Student: The target is a BolA-like protein from Rhynchospora, and the binder is a nanobody.
Target sequence: MGVTKEEVETTLTSALKPTHLEVIDTSGGCGASFEVEIVSEQFEGKRLLERHRLVNTALAEQMKQIHALSIKKALTPAQWKPEDKPQE
Starting nanobody: QVQLVESGGGLVQAGGSLRLSCAASGRTSDLALMGWFRQAQGKEREFVATIWLEDGMTYYTNSVKGRFTISRDDATNTVYLQMNSLKPEDTAIYYCAALDDNSPYFDIVSGNYDYWGQGTQVTVSS

Modelled complex:
């Protein structure tokens, strides 16, 4: 059994204290690929590469078993509009 | 200021392949991401693929996974989209886009990128 969605969720919750977190296993339940949308106050004042690095660092152990991680969104609460979904 | 120039579009039969190129010039040192969007006639522009310039991590929309590969050449600030097993549904204008590291909004699929090319037409005949 590979990395679980719950393990990714638990790890990110502990590291980044998100106010919104969505994790999708994109490998059909095999735990090889995940997509992440994450909203955290800890991203405040940080540029895109820093946010990218924060998520990857938090998941460093899981990344040893994951083939792909896609961070679709890494936003502050002020930037995020839940329920309404980001508009184009 | 950054300029993006696409090339490699054209007409191809279904099942064929094309390789798109996007050359970035200007102040490229602060770019975080480069990627591709496409717009078919009568439809909204949609995300295709993106690559992080620092570490090469990639993301693809589901309809192109396994068929398209995005890659980069760090020496020339050029990003490529290798498109294999093309389908008529892939017919669109393909736009190169880039997102500056200083952009306040981290959403890689939204289309709120800072820089855009003029587009290159890809037509896939059945």
């Amino acid at each position: 059994m590979g990395v679980t969605k719950e393990e990714v969720e638990t790890t990110l919750t502990s590291a980044l204290k998100p106010t919104h977190l969505e994790v999708i296993d994109t490998s059909g339940g095999c735990g090889a690929s995940f997509e992440v949308e994450i909203v955290s106050e800890q991203f405040e004042g940080k540029r895109l590469l820093e946010r990218h690095r924060l998520v990857n660092t938090a998941l460093a152990e899981q990344m040893k078993q994951i083939h792909a991680l896609s961070i679709k969104k890494a936003l502050t609460p002020a930037q995020w509009k839940p329920e309404d979904k980001p508009q184009e | 200021q950054v300029q993006l120039v696409e090339s490699g579009g054209g007409l191809v039969q279904a099942g064929g392949s094309l390789r798109l190129s996007c050359a970035a010039s200007g102040r490229t040192s602060d770019l975080a991401l480069m990627g591709w969007f496409r717009q078919a006639q009568g439809k909204e522009r949609e995300f295709v693929a993106t690559i992080w310039l620092e570490d090469g991590m990639t993301y693809y929309t589901n309809s192109v996974k396994g068929r398209f590969t995005i890659s980069r050449d760090d020496a020339t600030n050029t990003v490529y989209l290798q498109m294999n097993s093309l389908k008529p549904e892939d017919t669109a204008i393909y736009y190169c886009a880039a997102l500056d590291d200083n952009s306040p909004y981290f959403d890689i699929v939204s289309g709120n990128y800072d820089y855009w090319g003029q587009g290159t037409q890809v037509t896939v005949s059945s």
Take every structure and every binding effect here as computed from models, not measured. Residues are numbered sequentially along each chain, and the reference is the best design so far. Report the expected binding outcome of Phe106 to Tyr, in CDR3, relative to the reference.

Tutor: Likely comparable to the reference, which keeps Phe106. Phe106 lies against target residues Leu48, Arg51, His52, Ile71, Lys72, Lys73 and Ala74, and its backbone pairs with Ala74. Tyr106 keeps all of this and adds a hydrogen bond to His52, but binder Trp52 loses its own bond to that histidine. The swap of one bond for another may be why the prediction barely moves.

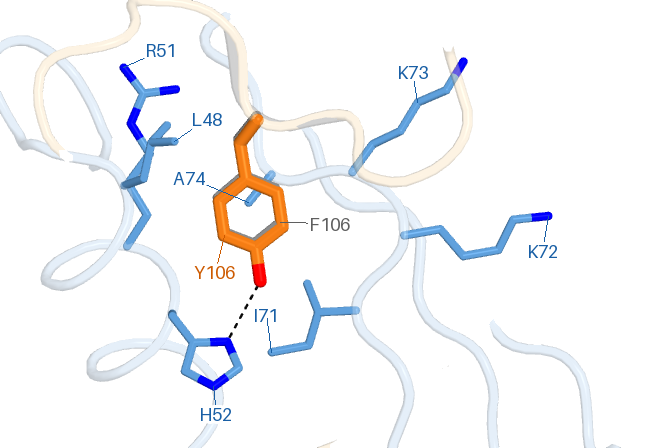
Phe106 to Tyr, with the old side chain in gray, the new one in orange and target residues including His52, Ile71 and Ala74 in blue. The close-ups each come from a single predicted structure, whose polar contacts are dashed; the description keeps to bonds found in a majority of the models.

Student: Take Phe106 to Tyr again, now together with Ile108 to Ala, also in CDR3. Is the binder improved by this pair?

Tutor: It appears so; stronger binding is predicted, and both mutations enter the reference. Tyr106 now bonds to the backbone of target Ile71 and leaves Arg51 and His52. Ala108 keeps what Ile108 had, a backbone pairing with Lys72 and contact with its side chain. Since Tyr106 alone is predicted to be neutral, the gain depends on adding Ala108. Perhaps the smaller side chain relieves crowding in the loop.

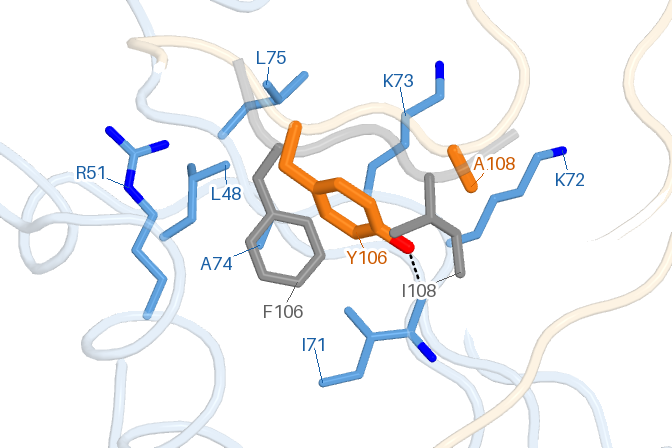
Phe106 to Tyr and Ile108 to Ala, near target residues Ile71, Lys72, Lys73 and Ala74.

Student: Could I trouble you to assess whether Asn112 to Arg, late in CDR3, turns this into a better or a worse binder?

Tutor: A better binder, by prediction, and Arg112 joins the reference. The mutation is made alone, so the credit is its own. The contacts don't explain it, though: neither Asn112 nor Arg112 holds a lasting contact with the target in the models.

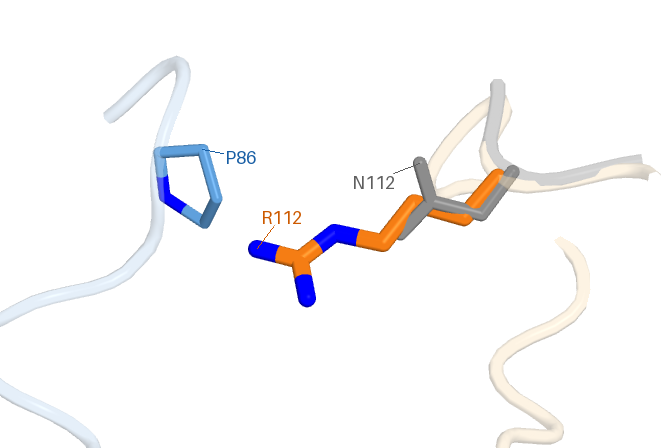
Asn112 to Arg, with target residue Pro86.

Student: Does the variant with Glu54 to Tyr in CDR2 and Tyr105 to Thr in CDR3 lose affinity for the target?

Tutor: Yes, a large loss of affinity is predicted, so the reference stands. Glu54 touches target Leu49 and forms a salt bridge with Arg53; Tyr54 keeps only the leucine. Thr105 still reaches Leu75 and Gln79, as Tyr105 does, but a smaller side chain probably covers them less well. Neighboring Tyr106 also turns from Lys72 and the backbone of Ile71 toward Arg51 and His52. The two mutations can't be separated here.

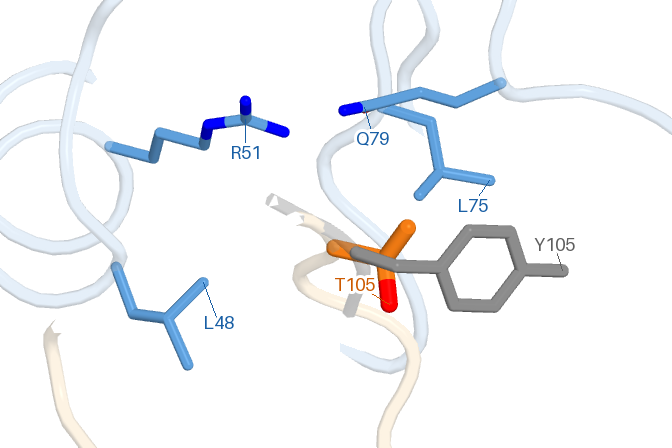
Tyr105 to Thr, near target residues Leu75 and Gln79.

Student: Four CDR3 mutations come together: Asp101 to Glu, Pro104 to Asp, Tyr105 to Leu and Asp107 to Ser. Is this variant predicted to bind the target more strongly?

Tutor: No, it appears to bind much more weakly, and the reference is unchanged. The model finds no dependable placement for the variant, so only the old contacts can be discussed. Asp101 pairs with target Arg47 and bonds to the backbone of Leu48 and Leu49. Pro104 uses its backbone to bond with Arg51 and Gln79, Tyr105 covers Leu75 and Gln79, and Asp107 forms a salt bridge with Lys73. Ser107 has no charge to offer that lysine, which may be part of the loss.

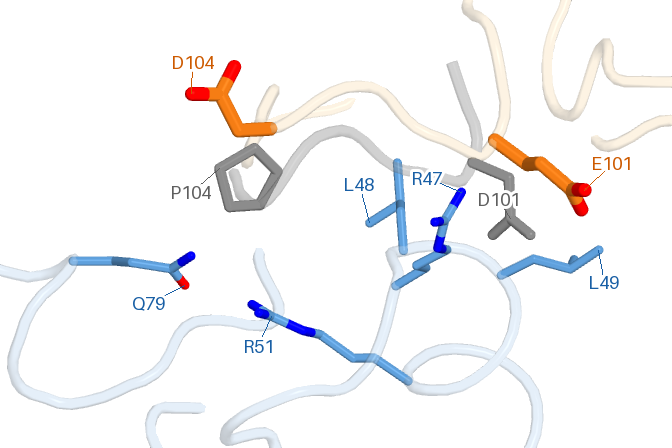
Asp101 to Glu and Pro104 to Asp, near target residues Arg47, Leu48, Leu49 and Gln79.

Student: Could Asp55 to Thr in CDR2, with Asp101 to Tyr, Tyr105 to Thr and Asp107 to Leu in CDR3, give the binder a tighter hold on the target?

Tutor: No, a far looser hold is predicted, and the reference stays. Again the modeled position is too uncertain to read new contacts from. In the reference, Asp55 bonds to target His52 and Asn56, while Asp101 and Asp107 face Arg47 and Lys73. Tyr101 and Leu107 take away two negative charges opposite those positive residues, a plausible cause, though the four mutations are not tested apart.

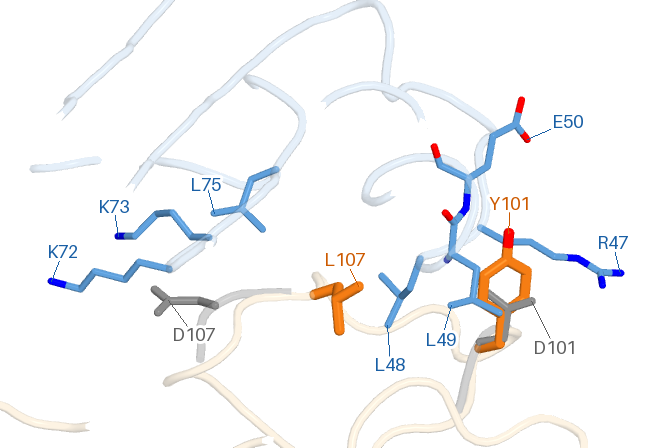
Asp101 to Tyr and Asp107 to Leu, with the variant laid onto the earlier design's pose near target residues Arg47, Leu48, Leu49 and Lys73.

Student: Report the expected binding outcome of Met57 to Phe and Thr58 to His in CDR2, with Asp101 to Glu and Val109 to Tyr in CDR3, relative to the reference.

Tutor: Likely impaired, and severely, relative to the reference, which carries on as before. Met57 covers target His52, Leu69, Ser70 and Ile71, the backbone of Thr58 bonds to Ser70, and Val109 rests on Lys72. What replaces these contacts is unknown, because the variant can't be placed reliably. All four new side chains are larger than the old ones, so crowding is a reasonable guess.

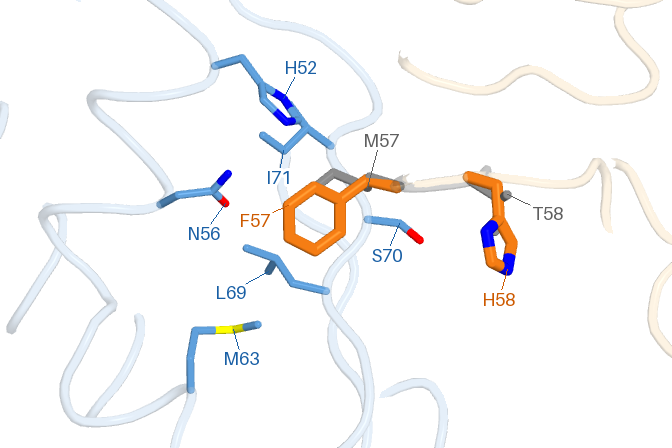
Met57 to Phe and Thr58 to His, with the variant laid onto the earlier design's pose near target residues His52, Leu69, Ser70 and Ile71.

Student: Is the binder improved by Ala32 to Tyr in CDR1 with Trp52 to His, Glu54 to Tyr and Tyr59 to His in CDR2?

Tutor: It appears not; predicted binding worsens, and the reference holds. Tyr32 does well on paper, keeping Leu48 and Leu49 of the target and adding contact and a hydrogen bond with His52. But His52 of the binder gives up both leucines that Trp52 covers, gaining a bond to the backbone of Ile71. His59 bonds to Glu35 yet drops its contact with Ser70, and Tyr54 loses the salt bridge to Arg53. Histidine is smaller and more polar than tryptophan, so it probably suits the leucines less.

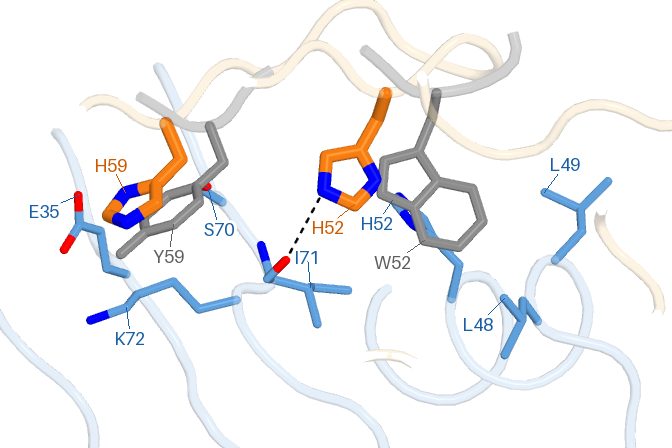
Tyr59 to His and Trp52 to His, near target residues Glu35, Leu48, Leu49, His52 and Lys72.

Student: Could I trouble you to assess whether Glu54 to Val and Met57 to Ser in CDR2, with Pro104 to Gly and Val109 to Glu in CDR3, make a better or a worse binder?

Tutor: A better binder, by prediction, and all four mutations enter the reference. Val54 gives up the salt bridge with target Arg53 but touches both Leu49 and His52. Ser57 keeps only light contact with His52 and Leu69, Gly104 preserves the backbone bonds to Arg51 and Gln79, and Glu109 lets go of Lys72. Asp55 also loses its bond to Asn56. Nonpolar Val54 may suit Leu49, but with more contact lost than gained, the contacts leave most of the improvement unexplained, and no single mutation can claim it.

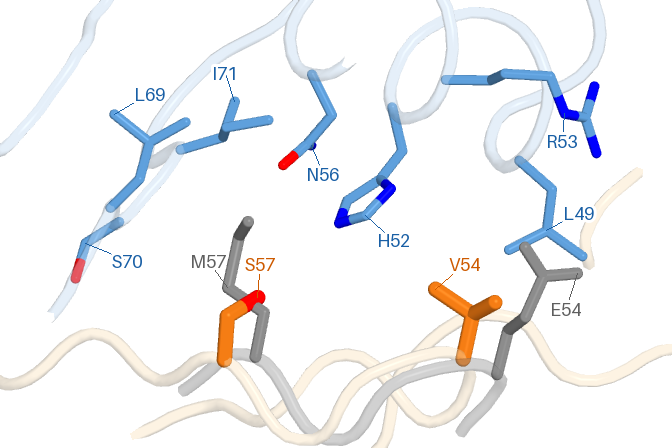
Met57 to Ser and Glu54 to Val, near target residues Leu49, His52, Arg53 and Leu69.

Student: Does the variant with Val54 to Tyr and Tyr59 to Asp in CDR2, and Tyr105 to Ser and Tyr106 to Trp in CDR3, lose affinity for the target?

Tutor: Yes, affinity is predicted to fall sharply, and the reference is kept. Tyr59 covers target Glu35, Ser70 and Lys72, and Tyr105 covers Leu75 and Gln79. Asp59 and Ser105 both give up a broad aromatic ring, which may cost coverage at each end. The model can't settle where this variant sits, so that remains a guess.

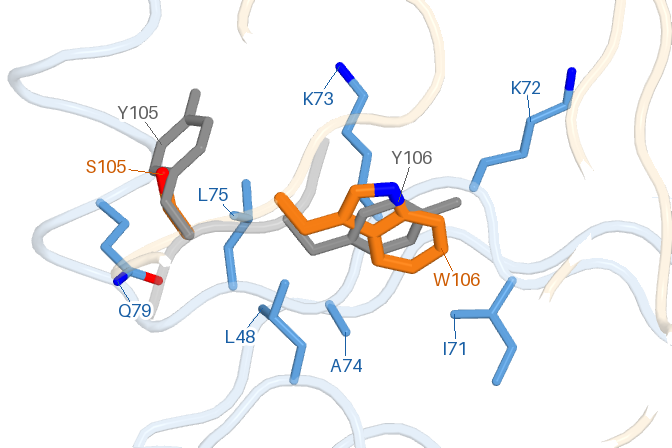
Tyr106 to Trp and Tyr105 to Ser, near target residues Leu48, Ile71, Lys72, Leu75 and Gln79.

Student: Is the variant with Trp52 to Glu in CDR2, and Asp100 to Gly, Tyr105 to Trp and Ala108 to Gly in CDR3, predicted to bind the target more strongly?

Tutor: No, it appears to bind far more weakly, so nothing is carried forward. Trp52 sits on target Leu48, Leu49 and His52; a charged glutamate is a poor match for two leucines, which probably contributes. Asp100 makes only faint contact with Leu48, and Ala108 pairs with Lys72 through its backbone. The variant's own pose is unreliable, so the fate of these contacts is unknown.

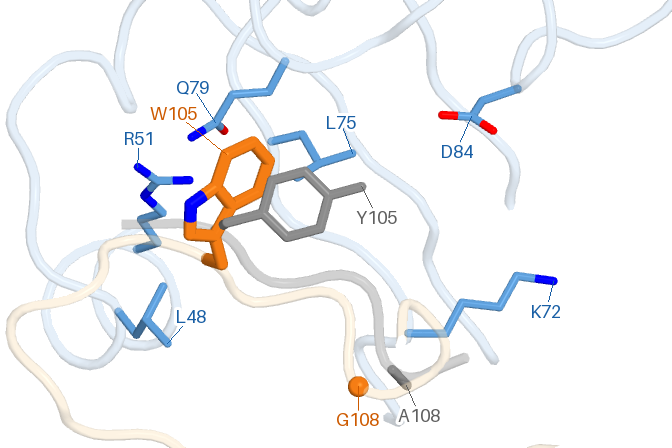
Tyr105 to Trp and Ala108 to Gly, with the variant laid onto the earlier design's pose near target residues Lys72, Leu75 and Gln79.

Student: Could Thr58 to Phe and Tyr59 to Lys in CDR2, with Asp101 to Asn and Asn102 to Leu in CDR3, give the binder a tighter hold on the target?

Tutor: No, a much looser hold is predicted, and the reference remains. The whole binder shifts on the target. Phe58, Lys59 and Leu102 end with no lasting contact, and Asn101 keeps only Leu49. The framework residue Lys65 also loses its salt bridge with target Glu35. Asn102 had bonded to Arg47; leucine's nonpolar side chain can't, which may be one factor among several.

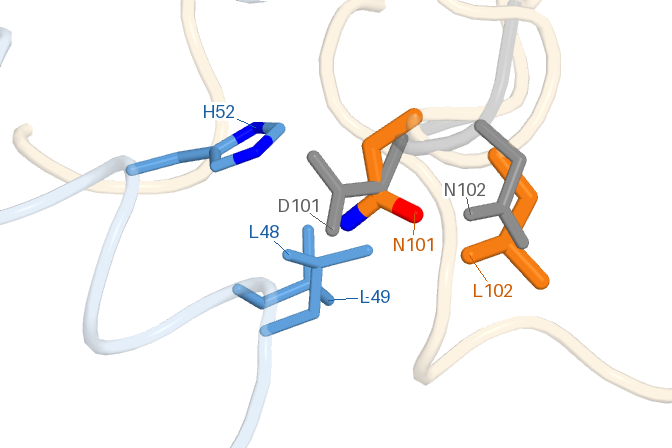
Asp101 to Asn and Asn102 to Leu, with the old binder laid onto the new pose near target residues Leu48, Leu49 and His52.

Student: Report the expected binding outcome of Tyr105 to Ser with Tyr106 to Trp, both in CDR3, relative to the reference.

Tutor: Likely impaired, by a wide margin, relative to the reference, which stays in place. Trp106 holds on to much: the bond to the backbone of target Ile71, the backbone pairing with Ala74, and new contact with Arg51 and His52, though it leaves Lys72 and Lys73. Ser105 only grazes Leu75 and Gln79, probably because it is too small to stand in for tyrosine. Which mutation costs more is not resolved.

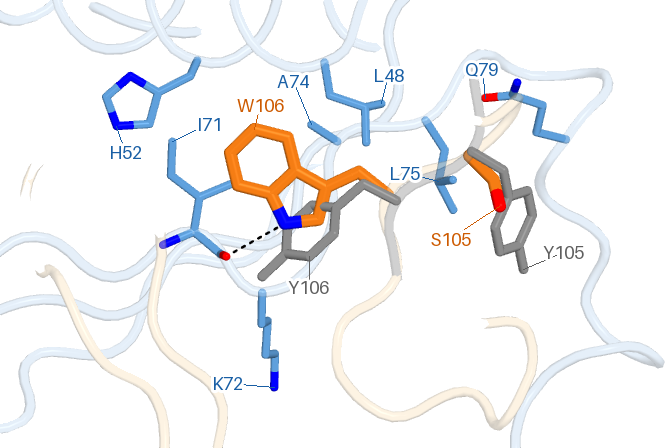
Tyr106 to Trp and Tyr105 to Ser, near target residues Leu48, His52, Ile71, Leu75 and Gln79.

Student: Is the binder improved by Asp55 to Met, a single mutation in CDR2?

Tutor: It appears not; the prediction hardly changes, and the reference keeps Asp55. Asp55 has a hydrogen bond to target His52. Met55 replaces it with contact against His52 and Arg53, while Ser57 picks up a bond to His52. Val54 meanwhile loses His52, and Ala108 loses its side-chain contact with Lys72. Gains and losses seem roughly to cancel.

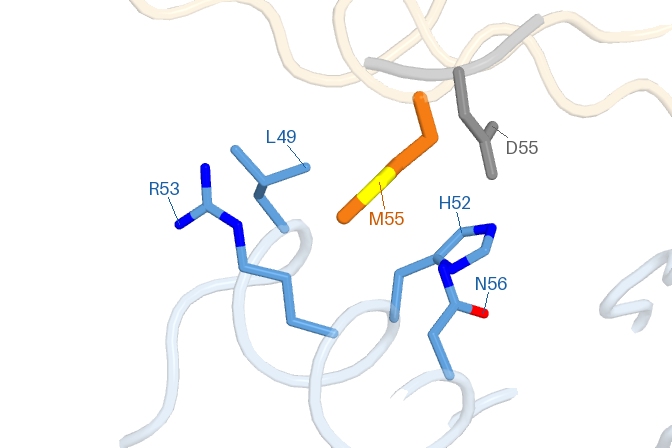
Asp55 to Met, near target residues Leu49, His52, Arg53 and Asn56.

Student: Could I trouble you to assess whether Asp101 to Val with Tyr106 to Trp, both in CDR3, makes a better or a worse binder?

Tutor: A far worse binder, by prediction; the reference is untouched. Asp101 lies against target Arg47 and bonds to the backbone of Leu48 and Leu49. Valine has neither the charge nor the polar group for that role, a likely part of the loss. Trp106 is changed at the same time, and the variant has no trustworthy pose, so the blame can't be divided.

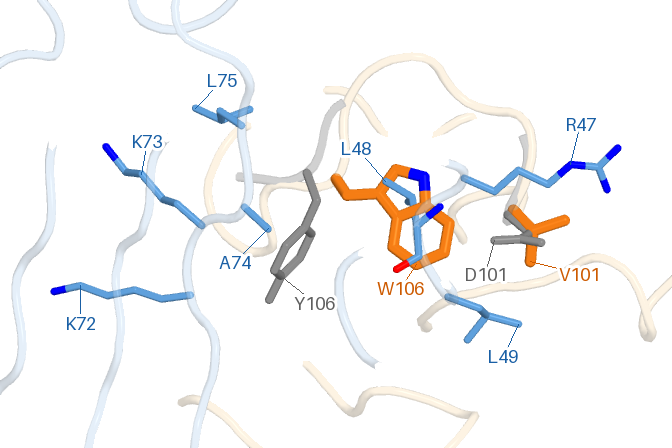
Tyr106 to Trp and Asp101 to Val, with the variant laid onto the earlier design's pose near target residues Arg47, Leu48, Leu49 and Lys72.

Student: Does the variant with Gly104 to Asp and Tyr105 to Thr, neighbors in CDR3, lose affinity for the target?

Tutor: Yes, a large loss of affinity is predicted, and the reference keeps Gly104 and Tyr105. Asp104 retains the backbone bonds to target Arg51 and Gln79, so those bonds don't account for the drop. Thr105 still meets Gln79 but no longer Leu75; being smaller and more polar, it probably serves that leucine poorly.

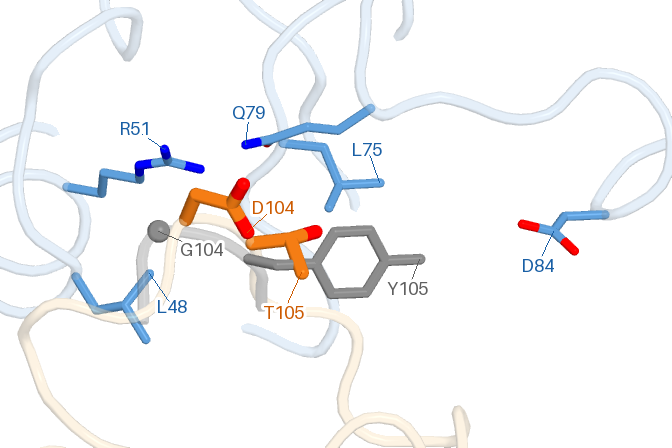
Tyr105 to Thr and Gly104 to Asp, near target residues Arg51, Leu75 and Gln79.

Student: Is the variant with Asp100 to Thr and Tyr105 to Val, both in CDR3, predicted to bind the target more strongly?

Tutor: No, it appears to bind more weakly, and neither mutation is kept. Val105 still touches target Leu75 and Gln79, and Thr100 brushes Leu48 just as Asp100 does. Ala32, in CDR1, loses its contact with Leu48. Valine is nonpolar but has no ring, so it may cover less of the surface even where the same residues are touched.

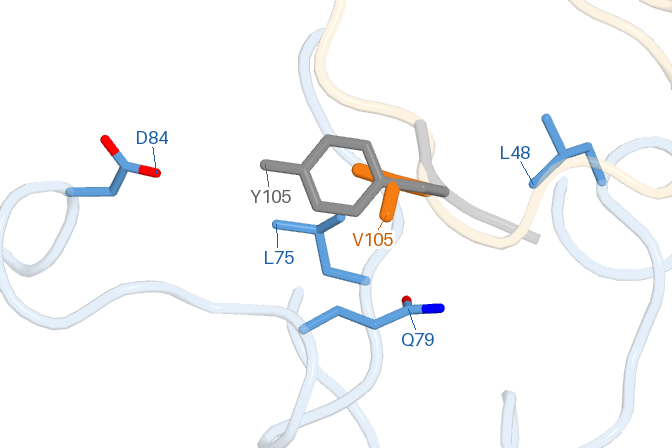
Tyr105 to Val, near target residues Leu75 and Gln79.

Student: Could Ala32 to Gly and Leu33 to Ile in CDR1, with Asp101 to Asn and Tyr105 to Phe in CDR3, give the binder a tighter hold on the target?

Tutor: No, a looser hold is predicted, and the reference stands. Phe105 keeps target Leu75 and Gln79, and Ile33 touches Leu48 as lightly as Leu33 did. Gly32, with no side chain, loses Leu48 and Leu49. Asn101 keeps its backbone pairing with Leu48 but loses Arg47 and the side-chain bonds to the leucines' backbone. The missing negative charge near Arg47 may matter, though the mutations are not separated.

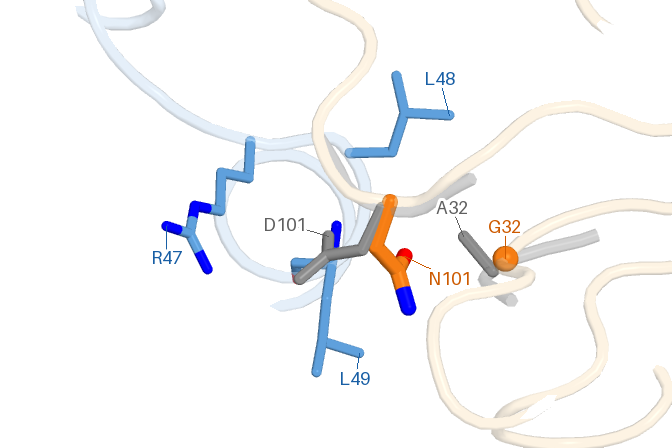
Asp101 to Asn and Ala32 to Gly, near target residues Arg47, Leu48 and Leu49.

Student: Report the expected binding outcome of Val54 to Tyr and Ser57 to Met in CDR2, with Asn102 to Asp and Gly104 to Asp in CDR3, relative to the reference.

Tutor: Likely impaired relative to the reference, which is retained. Met57 regains broad contact with target His52, Leu69, Ser70 and Ile71, and Asp104 keeps its backbone bonds. Tyr54 loses His52, however, and Asp102 barely meets Arg47, where Asn102 has a hydrogen bond. The contacts give no clear verdict; they show only that wider coverage at position 57 isn't enough to rescue the prediction.

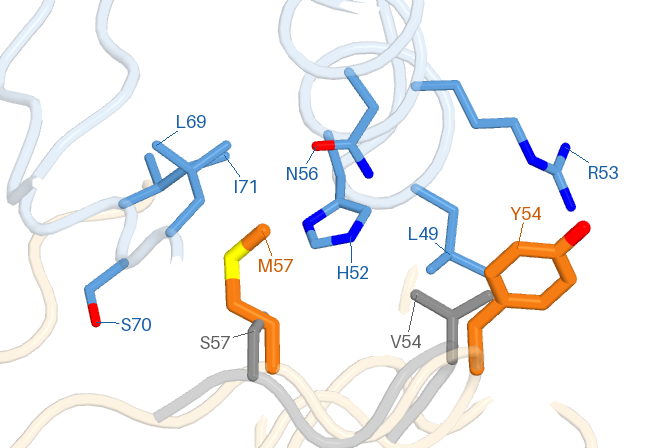
Ser57 to Met and Val54 to Tyr, near target residues Leu49, His52, Leu69, Ser70 and Ile71.

Student: Which design is the best overall, and what does it carry?

Tutor: The reference with Val54, Ser57, Gly104, Tyr106, Ala108, Glu109 and Arg112. It is predicted to bind far better than the starting nanobody.
Final nanobody: QVQLVESGGGLVQAGGSLRLSCAASGRTSDLALMGWFRQAQGKEREFVATIWLVDGSTYYTNSVKGRFTISRDDATNTVYLQMNSLKPEDTAIYYCAALDDNSGYYDAESGRYDYWGQGTQVTVSS

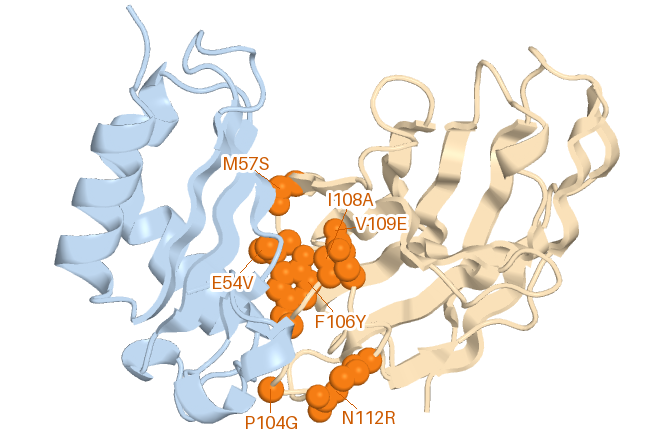
The whole final complex, with the target in pale blue, the binder in pale orange and the side chains that differ from the start as orange spheres.

Student: So what does this target want from a binder?

Tutor: The predictions favor a few kinds of side chain, each in its place. Trp52 suits target Leu48, Leu49 and His52; variants with histidine or glutamate there fare worse. Tyr59 spans Glu35, Ser70 and Lys72, and no variant that replaces it does well. Asp101 serves Arg47 and the backbone of Leu48 and Leu49, and Asp107 pairs with Lys73, so keep acids at both. Even glutamate at 101 appears only in losing variants. Keep Asn102 for Arg47.

At 105, keep tyrosine over Leu75 and Gln79: six replacements, even phenylalanine and tryptophan, appear only in weaker predictions. At 106, tyrosine or phenylalanine seems acceptable, while tryptophan falls in three heavily losing variants. Nearly all of these losses come from combined mutations, so the blame at any one position stays provisional.

Small residues are favored at 108, where alanine improves on isoleucine once Tyr106 is present, though glycine appears in a losing variant. Val54, Ser57, Gly104 and Glu109 are favored as a group, with no proof for any one alone. Avoid tyrosine at 54 and aspartate at 104, with the same caution. Position 55 tolerates methionine. Arg112 helps by itself, for reasons the contacts don't show.